Biochemist: Which surface does this minibinder cover on the KilA-N domain of L33, a putative KilA-N domain-containing protein from Acanthamoeba polyphaga mimivirus?

The target sequence is: RYTKCQYCDIYIIIDNENGYINITSLCSIISKKIGKEKTFKQWKKNKTSKEQVEEMAKLEKISEKKLFIDICSGPKKMQGKYIHPGLVTLVVHWISPEFAAKVSLWIEEW

The 64-residue starting binder is: MSEFERNVRRRIRDLSPRDQRRALRFFRRLARAARGGSPRDQALLTAYSQGLLAYMVMRARRAA

The predicted pose of the binder on its target:
């Protein structure tokens, strides 16, 4: 069972049973919007990302592999890699360092 | 009410009134800060907010 959030021509797929987000679809859509290829596979290979995954697993008290779920069956649109929602902001920050800097500025002003 | 705020309200409707109020206050401030931003910024905000919201809901349900 999936929730589709379409907002500003952005199509985000969320698994309602666990809250995990289809990061394959998310990265694809954002890459088109920014005109630059940014994939989850690229993010996951970074040293910093591996450390972030380790820390999230510690905070959640689960193994690192349980932060990710591969969906290879069912509706094709819903297939892909799903990640723990706590990692999504980290991926978005990596996709656009410009956006990440803006968020830091916005939080400071609050 | 914007589509952004409607999405937030839909995702939090089964949380406590206190948690709903806290979530709305935070995401309204985030949306206001991004107001007037490029379509790129709005797309990134959408993705960012959905991650934050999904995690917040996950944590709130554990505490309930």
């Amino acid at each position: 069972r999936y929730t589709k959030c379409q907002y500003c021509d952005i199509y985000i797929i969320i698994d309602n049973e666990n809250g995990y987000i289809n990061i394959t679809s998310l990265c694809s859509i954002i890459s088109k919007k920014i005109g630059k290829e940014k994939t989850f596979k690229q993010w996951k290979k970074n040293k910093t990302s591996k450390e972030q995954v380790e820390e999230m697993a510690k905070l959640e008290k689960i193994s690192e592999k349980k932060l990710f779920i591969d969906i290879c069956s069912g509706p094709k649109k819903m297939q892909g890699k799903y990640i723990h929602p706590g990692l999504v902001t980290l991926v978005v920050h990596w996709i656009s360092p410009e956006f990440a800097a803006k968020v830091s500025l916005w939080i400071e002003e609050w | 009410m914007s589509e952004f705020e409607r999405n937030v309200r839909r995702r939090i409707r089964d949380l406590s009134p206190r948690d709903q109020r806290r979530a709305l206050r935070f995401f309204r401030r985030l949306a206001r800060a991004a107001r007037g931003g490029s379509p790129r910024d709005q797309a990134l905000l959408t993705a960012y907010s959905q991650g934050l919201l999904a995690y917040m809901v996950m944590r709130a349900r554990r505490a309930a």

Structural biologist: It covers a largely hydrophobic surface of strands and helices. The binder's third helix runs across the middle, its first lies by target Tyr7, and its second meets target Trp106 and Trp110. Every structure here, and every gain, loss or lack of change, is computed rather than measured.

Biochemist: What does the binder mutation L44N do?

Structural biologist: Leu44, in the third helix, rests against target Val92, Ser96 and Phe99. The mutant is predicted to bind more weakly. Asparagine keeps only the Phe99 contact, probably being too short and polar for this greasy patch.

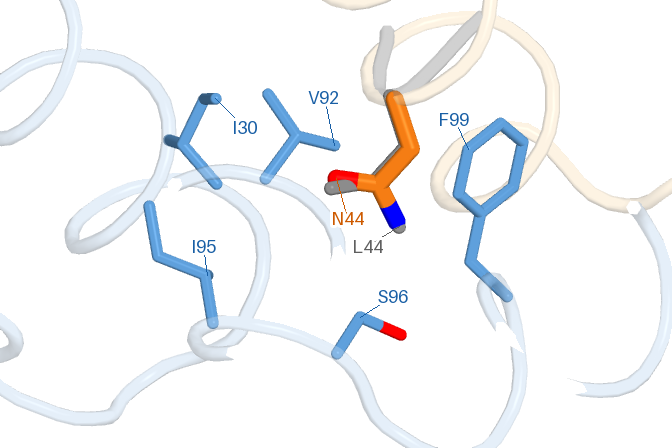
L44N beside target Val92, Ser96 and Phe99, with the old side chain gray, the new one orange and target residues blue. Here and below, any dashes link polar atoms that lie close in one sampled model; some don't hold up in repeat predictions, and the text doesn't count them.

Biochemist: What about A33I+A34V+D41F+R62L?

Structural biologist: Both alanines touch target Trp106, while Asp41 and Arg62 form salt bridges with target Lys102 and Glu60, respectively. Predicted affinity is about the same. Phe41 meets target Phe99, Lys102 and Trp106, but both bridges disappear, so added packing may offset lost charge pairing.

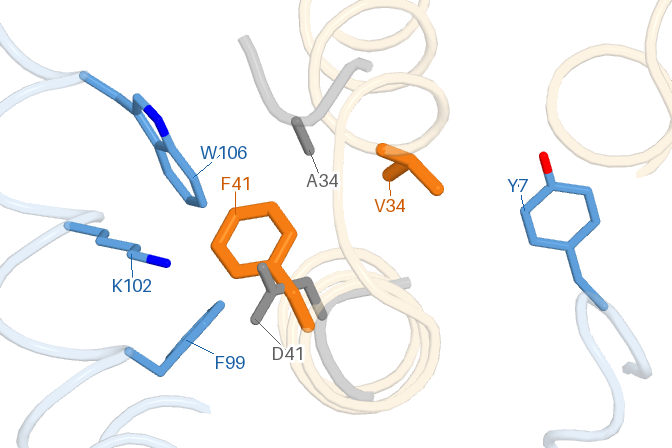
D41F and A34V with target Tyr7, Phe99, Lys102 and Trp106.

Biochemist: And F4Y+R11Y+L30V+Y48T?

Structural biologist: Phe4 contacts target Tyr7, Arg11 grazes target Ile14, and Leu30 meets target Trp110. Tyr48 sits among target Thr89, Val92, Phe99 and Val103 and hydrogen-bonds to His93. The calculation strongly disfavors this mutant and cannot place it reliably. Losing the well-embedded Tyr48 ring is a plausible cause, though that change is not isolated.

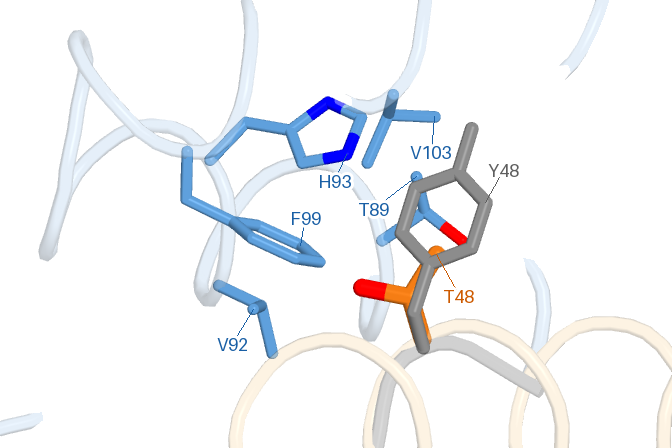
Y48T with target Thr89, Val92, His93, Phe99 and Val103.

Biochemist: How does A33I+L45F+T46V+A54I fare?

Structural biologist: On the target, Ala33 touches Trp106, Leu45 touches Phe99, Thr46 meets Tyr7 and Ile10, and Ala54 faces Pro85. The predicted effect is roughly neutral. Ile54 additionally reaches target Ile14, Gly19 and Ile21, but binder Leu30, Asp41 and Met58 lose contacts, perhaps cancelling the gain.

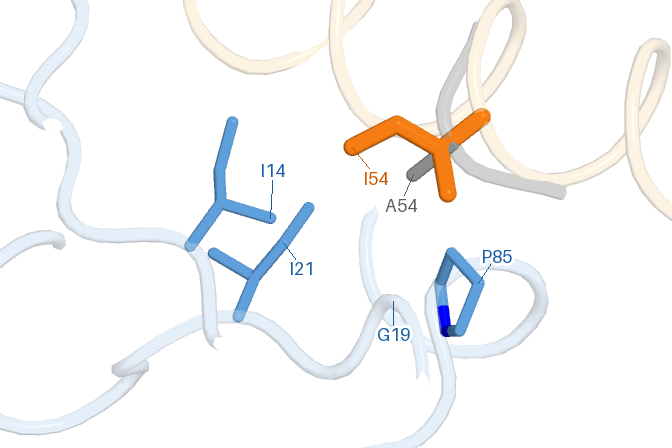
A54I with target Ile14, Gly19, Ile21 and Pro85.

Biochemist: What happens with E3W?

Structural biologist: Glu3, early in the first helix, leans on target Tyr7. Predicted affinity hardly moves. Tryptophan lies against target Cys5 and Gln6 instead, apparently exchanging one peripheral contact for another.

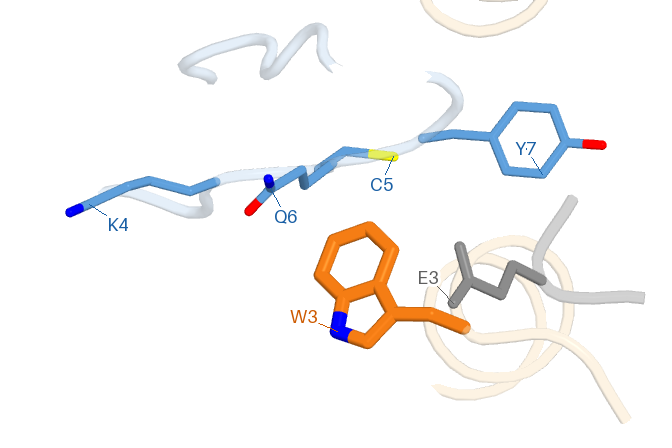
E3W near target Cys5, Gln6 and Tyr7.

Biochemist: And with F4M+R11W+L30I+T46I?

Structural biologist: Phe4 and Thr46 share target Tyr7, with Thr46 also on target Ile10; Arg11 skims target Ile14, and Leu30 touches target Trp110. The calculation shows no real preference. Met4 and Trp11 spread over the target's strands, but the backbone hydrogen bond to Tyr7 is lost, which may even things out.

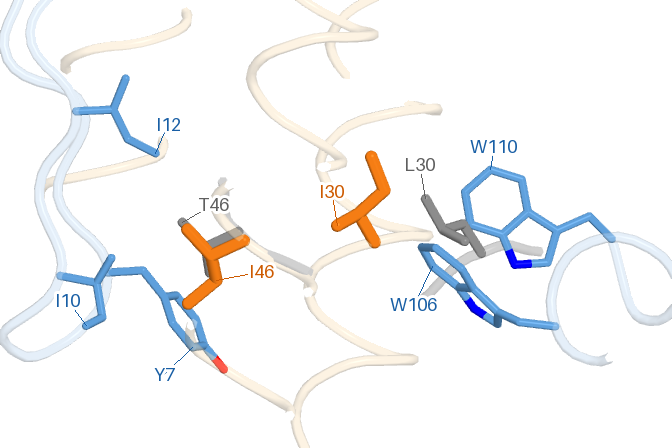
T46I and L30I with target Tyr7, Ile10 and Trp110.

Biochemist: What comes of T46A+R62A?

Structural biologist: Thr46 lies against target Tyr7 and Ile10, and Arg62 pairs with target Glu60. Predicted affinity decreases, so the starting design remains the current lead. Ala46 keeps both neighbors, whereas Ala62 has no lasting contact. The missing salt bridge is a suspect, although the earlier mutant containing R62L loses it without a net cost.

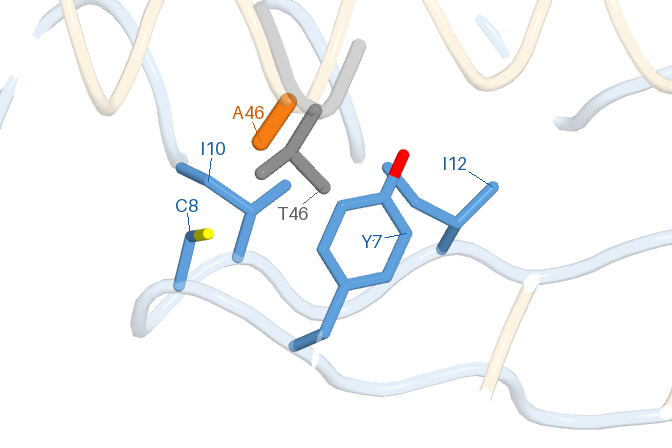
T46A beside target Tyr7 and Ile10.

Biochemist: How about G37L+R40S?

Structural biologist: Gly37, in the loop before the third helix, has no stable partner, and Arg40 rests on target Ile34. This mutant is predicted to bind more tightly and becomes the current lead. Leu37 reaches target Trp106, and Ser40 hydrogen-bonds to the backbone of target Lys33. Covering the aromatic ring, adding the hydrogen bond or both could be responsible.

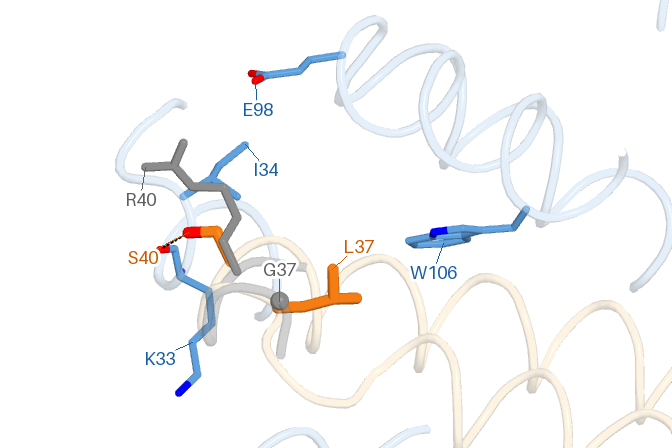
R40S and G37L with target Lys33, Ile34 and Trp106.

Biochemist: On that background, what does R29Y do?

Structural biologist: Arg29, in the second helix, only brushes target Trp110. The predicted effect is negative. Tyrosine contacts target Trp106 and Trp110 and hydrogen-bonds to Glu109, so the contacts do not explain the result.

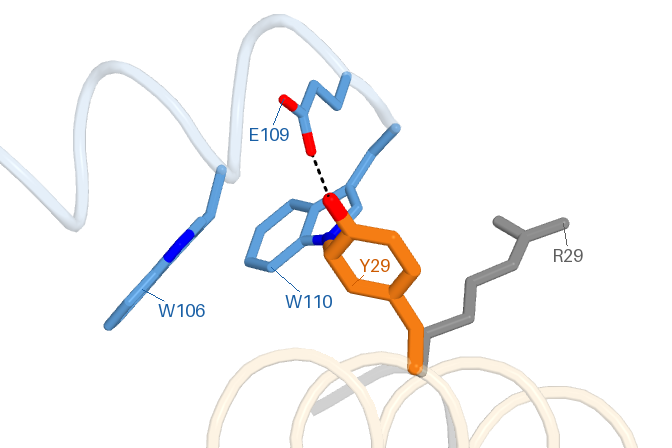
R29Y with target Trp106, Glu109 and Trp110.

Biochemist: And A33I by itself?

Structural biologist: Ala33 touches target Trp106. Predicted affinity increases slightly, and the mutation joins the current lead. Isoleucine spans target Trp106 and Trp110, and its larger hydrophobic side chain probably covers those rings better. The earlier combinations may mask this small benefit, or it may depend on the new background.

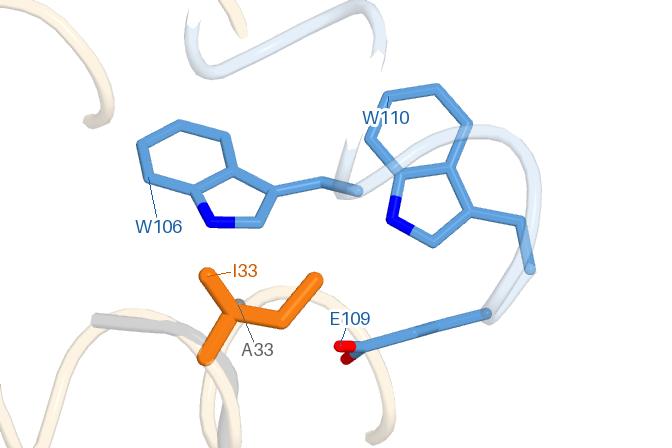
A33I beside target Trp106 and Trp110.

Biochemist: What is the prediction for E3Y?

Structural biologist: Glu3 still contacts target Tyr7. Predicted binding is essentially unchanged, and the mutation is not kept. Tyrosine shifts to target Gln6. As with tryptophan, an aromatic ring seems to add little at this edge.

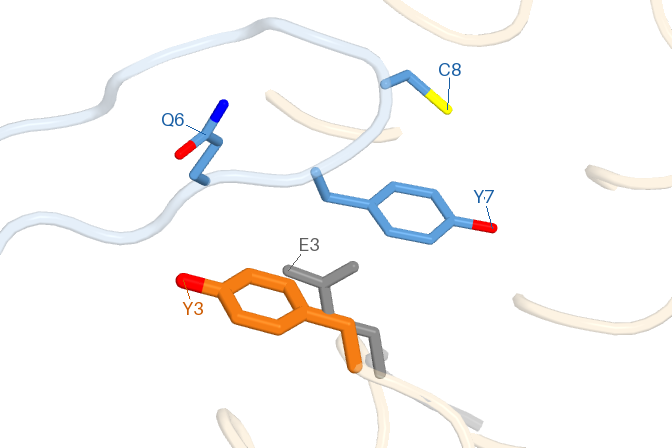
E3Y near target Gln6, Tyr7 and Cys8.

Biochemist: What about N7Q+T46N+Q50M+M58A?

Structural biologist: Binder Asn7 touches target Cys5, Thr46 meets target Tyr7 and Ile10, Gln50 meets target Ile12, and Met58 covers target Tyr20, His84 and Pro85. The predicted effect is strongly negative, with no dependable bound arrangement. Shortening Met58 and making position 46 more polar could both remove hydrophobic packing, but their effects cannot be separated.

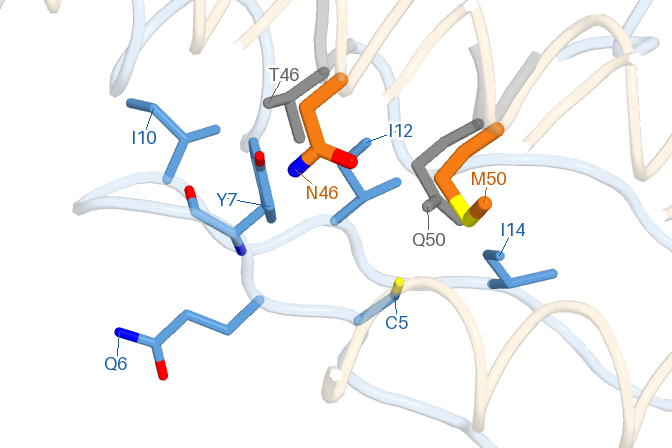
T46N and Q50M with target Tyr7, Ile10 and Ile12.

Biochemist: And T46I alone?

Structural biologist: Thr46 sits against target Tyr7 and Ile10. The mutant is disfavored by the calculation. Isoleucine keeps these and adds target Cys8, but binder Phe26 and Leu30 both lose target Trp110. Extra bulk may shift the binder, a cost not evident in the earlier combinations containing valine or isoleucine here.

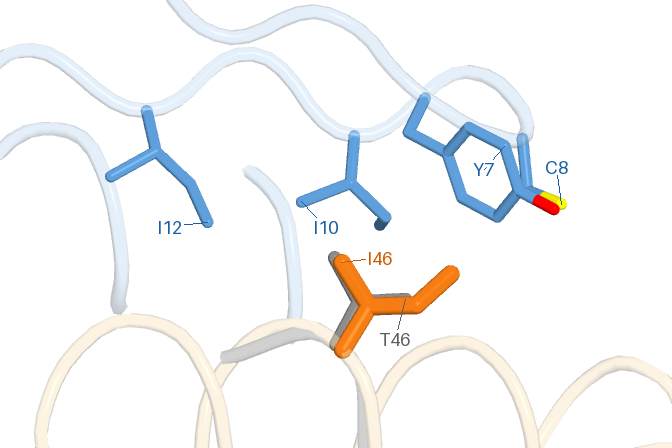
T46I with target Tyr7, Cys8 and Ile10.

Biochemist: How does F4L+F26V+L37F+R61T compare?

Structural biologist: Phe4, Phe26 and Leu37 touch target Tyr7, Trp110 and Trp106, respectively, while Arg61 has no regular partner. Predicted affinity decreases. Phe37 adds target Phe99, but Val26 falls short of the target, and binder Tyr48 loses its hydrogen bond to target His93. Either loss might outweigh the gain.

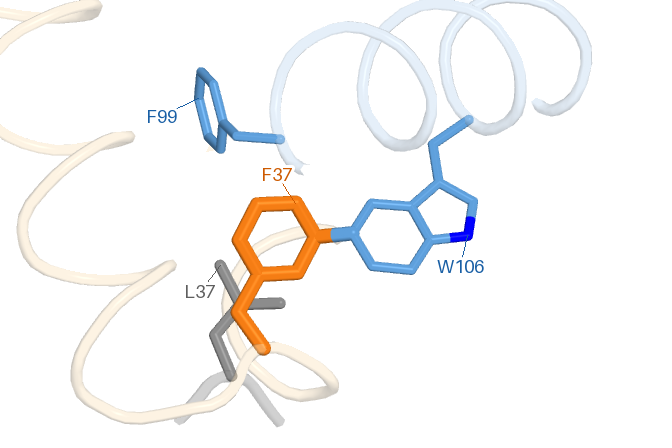
L37F beside target Phe99 and Trp106.

Biochemist: What does A23T+R35E+T46A+Q50V do?

Structural biologist: Ala23 and Arg35 make no persistent target contact; Thr46 meets target Tyr7 and Ile10, and Gln50 meets target Ile12. The calculation slightly favors this mutant, making it the current lead. Val50 touches target Tyr7, Ile12 and Ile14, Ala46 keeps threonine's neighbors, and Thr23 and Glu35 stay off the interface. Binder Arg11 also gains a hydrogen bond to target Asn16. Valine plausibly suits these hydrophobic strands, though no single mutation can take the credit.

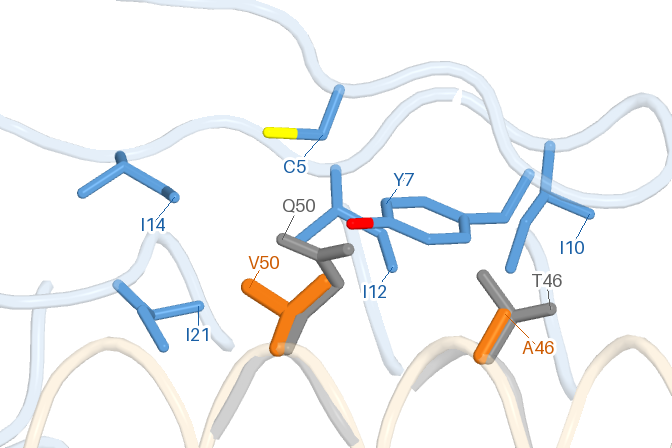
Q50V and T46A with target Tyr7, Ile10, Ile12 and Ile14.

Biochemist: And N7H?

Structural biologist: Binder Asn7 lies against target Cys5. The predicted effect is about neutral, so asparagine stays. Histidine holds the same contact, suggesting that either can serve here.

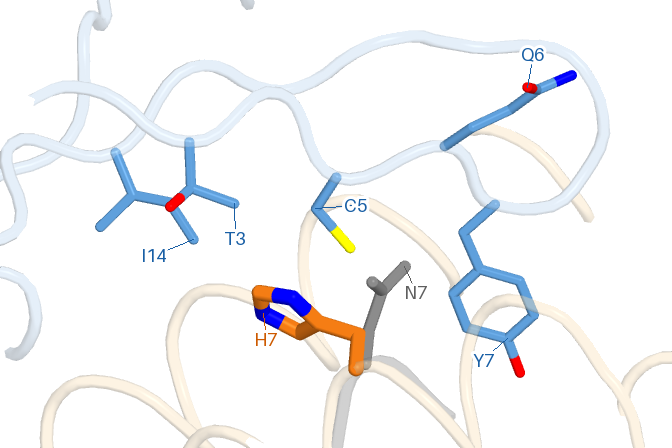
N7H near target Cys5, Gln6 and Tyr7.

Biochemist: How about R11Q+I33A+S40R+V50M?

Structural biologist: Arg11 engages target Ile14 and Asn16, Ile33 spans target Trp106 and Trp110, Ser40 bonds to the target's Lys33 backbone, and Val50 covers target Tyr7, Ile12 and Ile14. The mutant is predicted to bind far more weakly. The hydrogen bonds from positions 11 and 40 vanish, Ala33 misses target Trp110, and Met50 trades target Tyr7 and Ile14 for Cys5. These losses probably add up, despite a salt bridge from Arg40 to target Glu98.

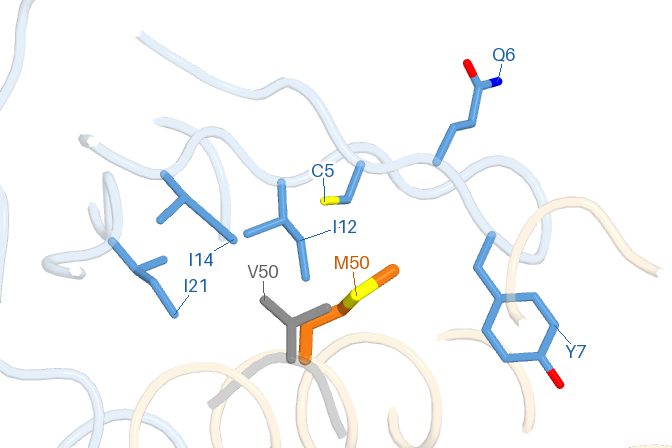
V50M with target Cys5, Tyr7, Ile12 and Ile14.

Biochemist: What happens with A54W?

Structural biologist: Ala54 faces target Pro85. Predicted affinity decreases sharply. Tryptophan keeps that contact and hydrogen-bonds to the backbone of target Gly19, but binder Arg11, Ala46 and Tyr48 each lose a contact. Since isoleucine is tolerated here in a combination, the much larger ring may exceed the available room and displace the helix.

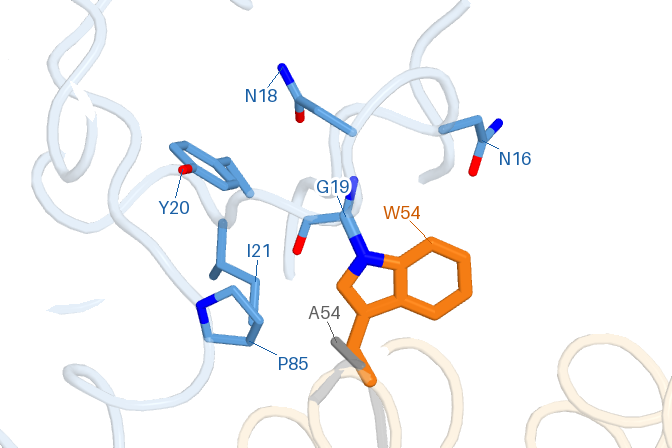
A54W beside target Gly19 and Pro85.

Biochemist: Which design comes out best overall?

Structural biologist: The one carrying A23T+A33I+R35E+G37L+R40S+T46A+Q50V. It is predicted to bind far more tightly than the start, with a confidently modelled interface.

Its sequence is: MSEFERNVRRRIRDLSPRDQRRTLRFFRRLARIAEGLSPSDQALLAAYSVGLLAYMVMRARRAA

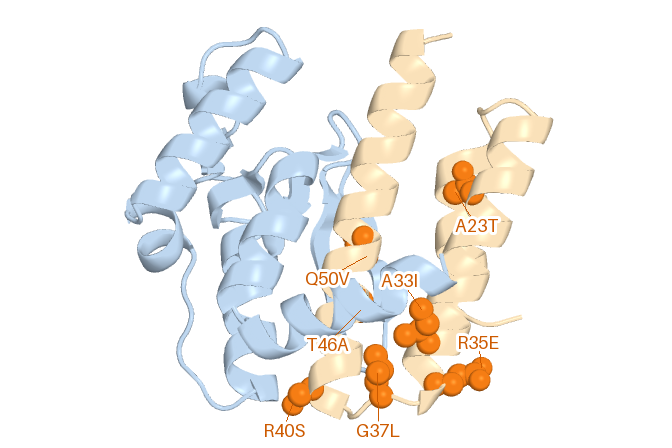
The whole final complex, with the target pale blue, the binder pale orange and side chains that differ from the start as orange spheres.

Biochemist: So what does this target want from a binder?

Structural biologist: The predictions favor a largely hydrophobic face on the third helix: Leu44 against target Val92 and Phe99, Tyr48 bonded to target His93, and Tyr55 and Met58 over target His84 and Pro85. At its ends, Asp41 and Arg62 pair with target Lys102 and Glu60. Of these binder positions, only 44 is examined alone.

They also favor aliphatic side chains over the target's Trp106 and Trp110 patch, supplied by Ile33 and Leu37 alongside Phe26 and Leu30. Ser40 offers a hydrogen bond to the target backbone, and compact Ala46 and Val50 fit the strands, although support for positions 37, 40, 46 and 50 comes mainly from combinations.

The calculations argue against polar asparagine at binder position 44, isoleucine at 46, tryptophan at 54 and tyrosine at 29, and less directly against trimming Tyr48 or Met58. Aromatic rings at position 3 bring no predicted gain. A larger side chain seems most useful where it reaches uncovered hydrophobic surface without unseating the main contacts.